Q: Which surface of the target does this nanobody cover?

A: The target is a DUF4189 domain-containing protein from Thiothrix, and the sequence may be one domain of it. The nanobody lies across a strand and several loops, reaching the edge of a helix. All structures and outcomes here are computed rather than measured, so real binding may differ.

Q: Here is the target: MLRLRTIAWLMSLSWLAMLPVSLAAKPAPAPANLIKVYKYQGSLQCQGGGEPLAKMRRQLIKRGVKVLAGQCGVDGLIYPAVCGAPDGHINIFTIQRQSLVKAQSQGFDLLRNLPDAQVTYCKPAP

And here is the starting nanobody: EVQLVESGGGVVQPGGSLRLSCAASGSIFRILNMYWYRQAAGIERELIATISNTGTTKYVDSVKGRFTISRDNSENTMYLQMNSLRAEDTGLYYCAAIVRRRGSAGFYWGQGTLVTVSS

Here is the predicted structure of the unmutated complex.
Amino acid sequence: MLRLRTIAWLMSLSWLAMLPVSLAAKPAPAPANLIKVYKYQGSLQCQGGGEPLAKMRRQLIKRGVKVLAGQCGVDGLIYPAVCGAPDGHINIFTIQRQSLVKAQSQGFDLLRNLPDAQVTYCKPAP
Amino acid sequence: EVQLVESGGGVVQPGGSLRLSCAASGSIFRILNMYWYRQAAGIERELIATISNTGTTKYVDSVKGRFTISRDNSENTMYLQMNSLRAEDTGLYYCAAIVRRRGSAGFYWGQGTLVTVSS
């Protein structure tokens, strides 16, 4: 009787240990009627800069794009450690599929074109 | 495996024009963002223009209205049309790009092409 309970506990621990690591690094897939798009913040190594998530969200809304979610991220690329090079920071938005062409006219592209992209915390406001 | 090669640099008088090219070759699935940088002697490399794969452009204020970035995706080539050149435009001009290969992506630099604006 005690052996059956021990097997059940071991099986549940192995499933729980695997989930948190996988979800923290990669963006979740969008629902079927939604897509994820990105735009580079435009920040540079050593120099900072770039457009923050909130400003870019407002630019999309101003153009008539419904924005359902916004996230900060990186493109997942390796850059040379040189001041003035890109730092890979992106803003990611979940939008309706029919808004794609309008978002592309504003410089956004499909997140799937960055296969190594990762979600990150946003930089705190100064 | 991906190479960027700049050309079109040279010596020009103030007020003159030059057209730079950046040709990408190798294992290319898609070129994403493309960039022009310049570096004057003793100064850090400066981003001056960006063009996305969707054609969206951005310029720094010092070149806005004088320089035009463009790209030909069928030729994997980017251009920088430089008009109304000034002495302070002298420097080494680099192209850079984010290039998607099959199953991966990377950031690549060119070797640079020299632009000299002098009387």

With each chain numbered sequentially, not by an antibody scheme, where do they meet?

A: In the binder's CDR3, Phe107 rests against target Tyr79, Pro80 and Pro86, and Ile98 against target Tyr40 and Leu77. Asn33 of CDR1 also meets Tyr40. From CDR2, Asn53 hydrogen bonds to target Asp109, and Thr54 to the backbone of target Gln104. In the framework, Tyr37 hydrogen bonds to the backbone of target Gly84, while Leu47 and Trp109 touch target Leu44 and Pro80, respectively.

Q: What does the binder mutation Ala105Val do in CDR3?

A: The mutant ranks lower than the starting design. Alanine only grazes target Leu77, and valine presses against it, but binder Asn33 loses its contact with target Tyr40. The branched side chain may gain its local contact by disturbing the fit elsewhere.

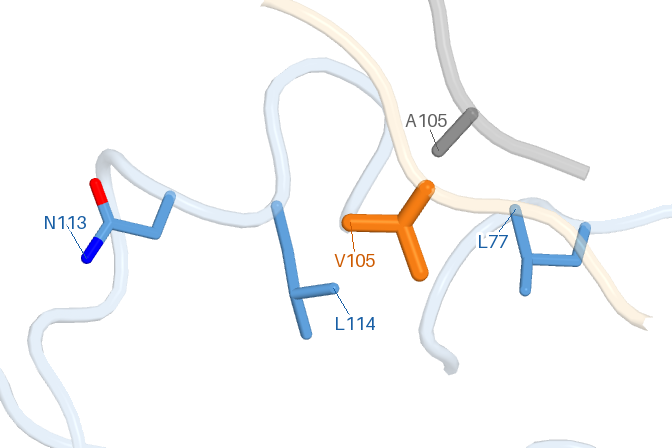
Ala105Val is shown with the old side chain in gray, the new one in orange, and target Leu77, Asn113 and Leu114 in blue. Only one of the repeated predictions is pictured each time, with dashes for its possible hydrogen bonds; only those that persist from model to model count as bonds in the text.

Q: And Phe107Tyr, in the same loop?

A: It comes out far behind in the prediction. Phenylalanine sits against target Tyr79, Pro80 and Pro86, whereas the mutant cannot be placed reliably. These rings plausibly leave no room or bonding partner for an added hydroxyl.

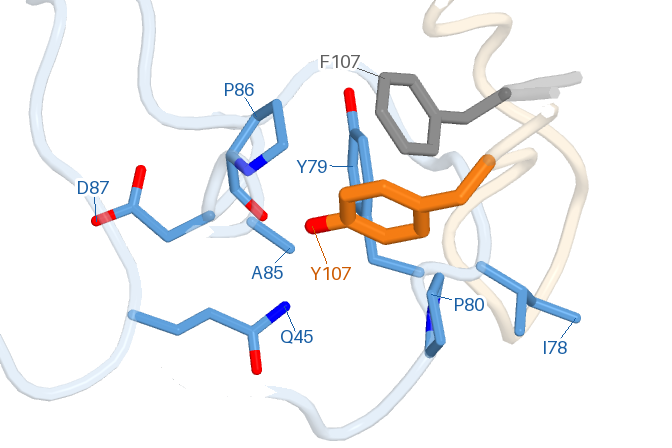
Phe107Tyr is laid onto the earlier design's pose beside target Tyr79, Pro80 and Pro86.

Q: How does Ser52Asp fare in CDR2?

A: It ranks higher and becomes the running best. Serine has no consistent contact, while aspartate just reaches target Lys39, and the pose shifts. Binder Arg100 gains a salt bridge to target Asp109, and binder Tyr37 and Thr54 settle against target Gly84 and Gly107, respectively. Thr54 gives up its hydrogen bond, and binder Asn33 eases off target Tyr40. The benefit may come from this reseating as much as from attraction to the lysine.

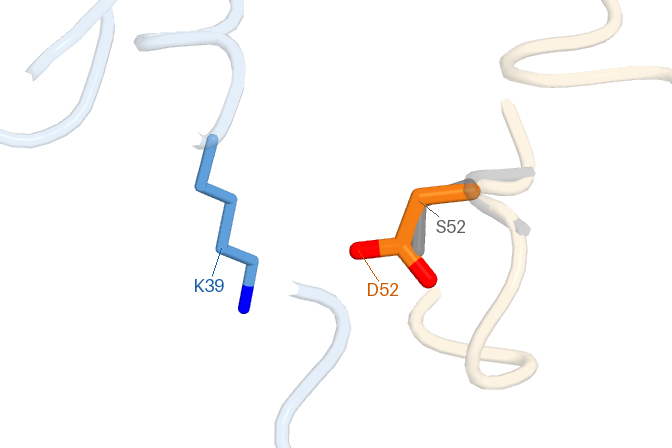
Ser52Asp appears near target Lys39, with the old binder laid onto the new pose.

Q: What about Asn33Asp in CDR1?

A: This mutant ranks far lower than the running best. Asparagine lightly touches target Tyr40, and with aspartate no dependable pose emerges. The two are similar in size, so the negative charge is a likely cause.

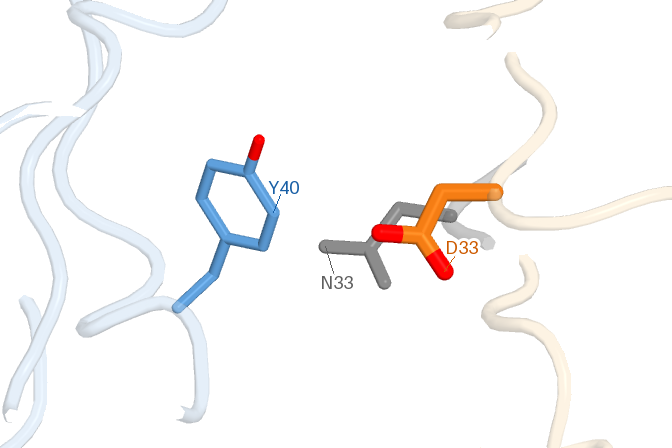
Asn33Asp is shown beside target Tyr40.

Q: Suppose Tyr35Phe in CDR1 comes together with Lys58Leu in CDR2?

A: The pair comes out behind. Either ring at position 35 lies against target Pro86, and neither residue at 58 holds a contact with the target. A hydroxyl and a charge are removed, but the contacts do not explain the result or single out either mutation.

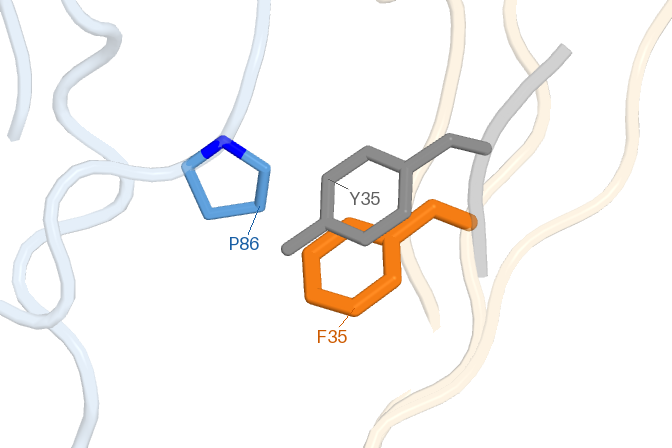
Tyr35Phe is shown with target Pro86.

Q: What happens with Arg30Tyr in CDR1?

A: It ranks lower. Arginine forms a salt bridge with target Asp109, which tyrosine replaces with hydrogen bonds to Asp109 and target Asn113. Binder Arg100 also loses its bridge to Asp109. Neutral hydrogen bonds seem a poor exchange when that carboxylate loses both positive partners.

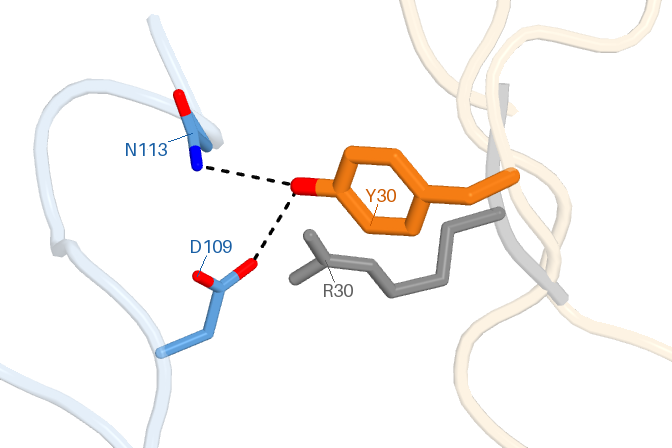
Arg30Tyr appears with target Asp109 and Asn113.

Q: And Leu32Asn, further along that loop?

A: It comes out ahead in the prediction and joins Ser52Asp in the running best. Leucine only brushes target Tyr38 and Tyr40, while asparagine hydrogen bonds to the first and nestles against the second. A compact amide appears to suit these tyrosines, which offer polar groups as well as rings, even though binder Tyr37 and Thr54 lose their close fit with target Gly84 and Gly107.

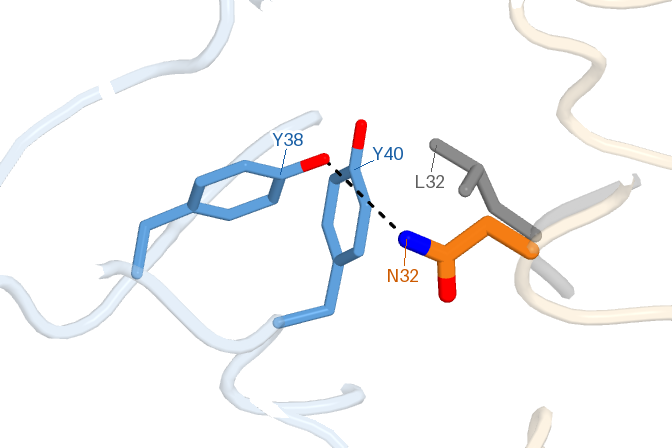
Leu32Asn is shown with target Tyr38 and Tyr40.

Q: What does Asn33Asp do on this new background?

A: The mutant ranks lower. Both side chains just skim target Tyr40, and binder Tyr37 and Ile98 actually gain contacts with target Gly84 and Pro86. Those changes do not account for the drop, but setbacks on two backgrounds suggest that a negative charge is unwelcome here.

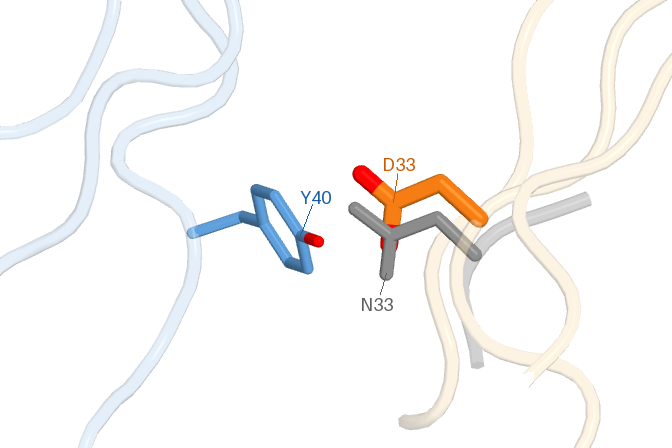
Asn33Asp is drawn next to target Tyr40.

Q: How about Thr54His in CDR2?

A: It falls far behind in the prediction. Threonine lightly touches the target stretch from Gln104 to Gly107, whereas histidine leans on Gln104 alone. The ring may be too large to lie along that stretch.

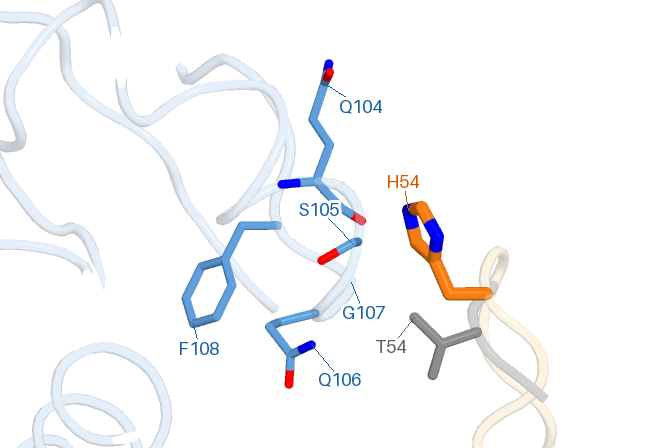
Thr54His appears beside target Gln104 through Phe108.

Q: What comes of Ile98Val with Arg100Ser, both in CDR3?

A: Together they rank lower. Valine keeps isoleucine's contact with target Tyr40 and adds target Leu77. Arginine's salt bridge to target Asp109 and its packing against target Asn113 give way to a serine hydrogen bond with the Asn113 backbone. Both side chains shrink, and either could be responsible.

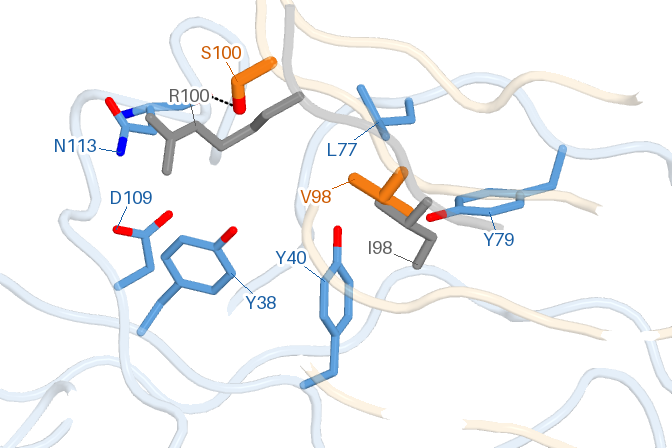
Ile98Val and Arg100Ser are shown with target Tyr40, Leu77, Asp109 and Asn113.

Q: And Ala105Tyr in CDR3?

A: That mutant ranks far lower. Alanine by now sits against target Leu77. Tyrosine keeps that contact, reaches target Asn113 and Leu114, and hydrogen bonds to target Tyr38. Meanwhile, binder Arg100 trades its salt bridge for a hydrogen bond to Asn113. As with valine, extra bulk here seems to add local contacts while upsetting the wider fit.

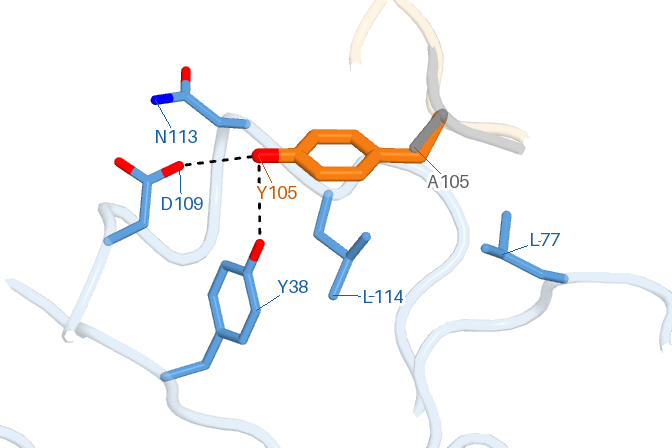
Ala105Tyr appears among target Tyr38, Leu77, Asn113 and Leu114.

Q: What if two CDR3 glycines change, as Gly103Phe and Gly106Phe?

A: The mutant comes out far behind. Gly103 grazes target Pro115 and Gly106 grazes target Leu77, but neither phenylalanine finds a lasting contact. Glycine permits tight turns and close approaches, so one or both rings may distort the loop.

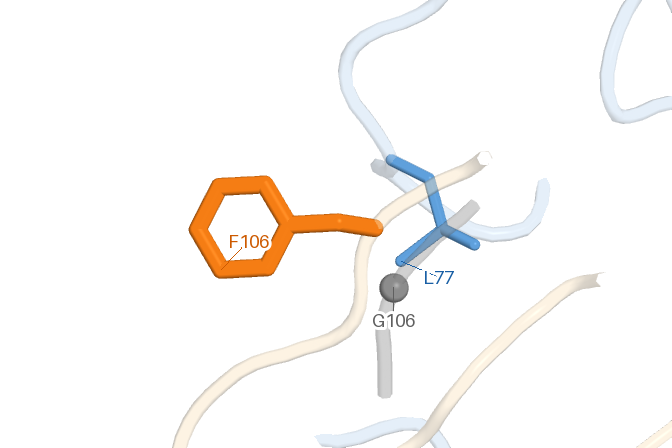
Gly106Phe is shown near target Leu77.

Q: How does Gly106Ile fare alone?

A: It also ranks far lower. Where glycine sits lightly beside target Leu77, the isoleucine mutant has no trustworthy placement. This isolates position 106, which probably needs glycine's small size or backbone freedom.

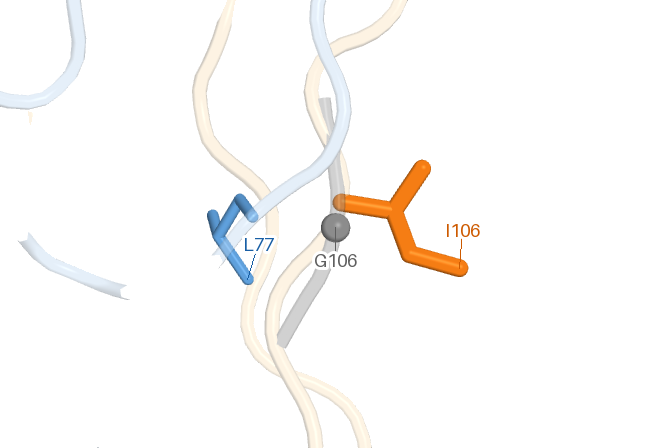
Gly106Ile is drawn with target Leu77.

Q: What does Asn32Met do in CDR1?

A: It puts the design far behind in the prediction. Asparagine bonds to target Tyr38 and lies against target Tyr40, while methionine leaves the pose uncertain. Like the original leucine, methionine lacks the amide, which supports the idea that the hydrogen bond matters.

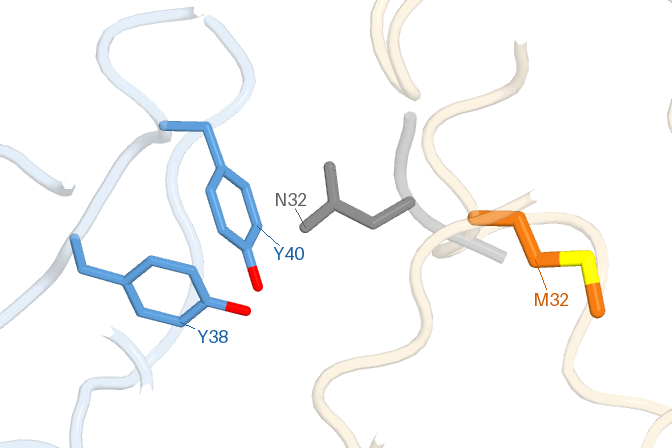
Asn32Met is laid onto the earlier design's pose beside target Tyr38 and Tyr40.

Q: And Arg100Gln with Gly103Phe in CDR3?

A: The mutant ranks about level, and the running best is unchanged. Glutamine replaces arginine's contacts with target Asp109 and Asn113 by a hydrogen bond to target Tyr38. Phenylalanine, like glycine, merely brushes target Pro115. Unless their effects cancel, both mutations are tolerated, which points to position 106 as the likelier trouble in the double phenylalanine mutant.

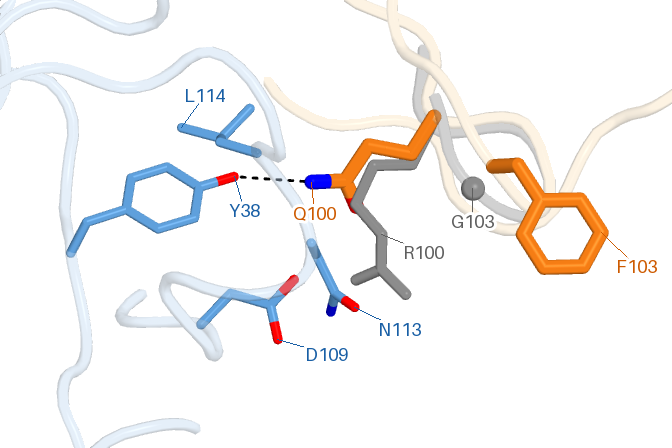
Arg100Gln and Gly103Phe appear with target Tyr38, Asp109, Asn113 and Leu114.

Q: What about Thr54Val in CDR2 with Arg100Gly in CDR3?

A: This pair ranks higher and is carried forward. Valine swaps threonine's hydroxyl for a methyl and fits against target Gly107, which threonine only skims. Glycine gives up arginine's contacts with target Asp109 and Asn113, while binder Arg30 draws closer against Asp109. The gain could reflect snugger packing at 54, more room for Arg30, or both, since neither mutation is tested alone.

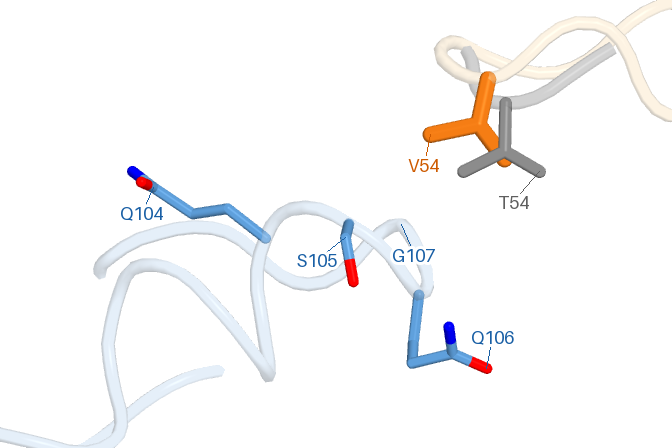
Thr54Val is shown beside target Gln104, Ser105, Gln106 and Gly107.

Q: Which design is best overall?

A: The one carrying Leu32Asn, Ser52Asp, Thr54Val and Arg100Gly. It ranks far higher than the start, and its interface is predicted with confidence.

Its sequence is: EVQLVESGGGVVQPGGSLRLSCAASGSIFRINNMYWYRQAAGIERELIATIDNVGTTKYVDSVKGRFTISRDNSENTMYLQMNSLRAEDTGLYYCAAIVGRRGSAGFYWGQGTLVTVSS

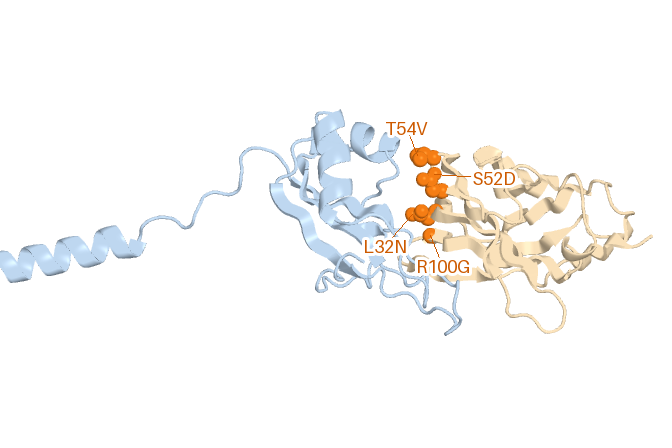
The final complex shows the target in pale blue and the binder in pale orange, with side chains that differ from the start as orange spheres.

Q: So what does this target want from a binder?

A: The predictions favor rings against the target's prolines: binder Phe107 at Pro80, Pro86 and neighboring Tyr79, supported by binder Tyr35 and Trp109. Binder Ile98 and Leu47 supply nonpolar contacts to target Tyr40 and Leu44, and binder Tyr37 bonds to the target backbone at Gly84, though the framework positions go untested.

They also favor a small amide at binder position 32 for target Tyr38 and Tyr40, arginine at 30 for target Asp109, and aspartate at 52. Valine at 54, against target Gly107, is favored together with glycine at 100, so a salt bridge from 100 appears dispensable.

On the binder, the predictions argue against a hydroxyl on Phe107, a negative charge at 33, histidine at 54, long nonpolar side chains at 32, and added bulk at Ala105 or Gly106, even where that bulk makes new contacts.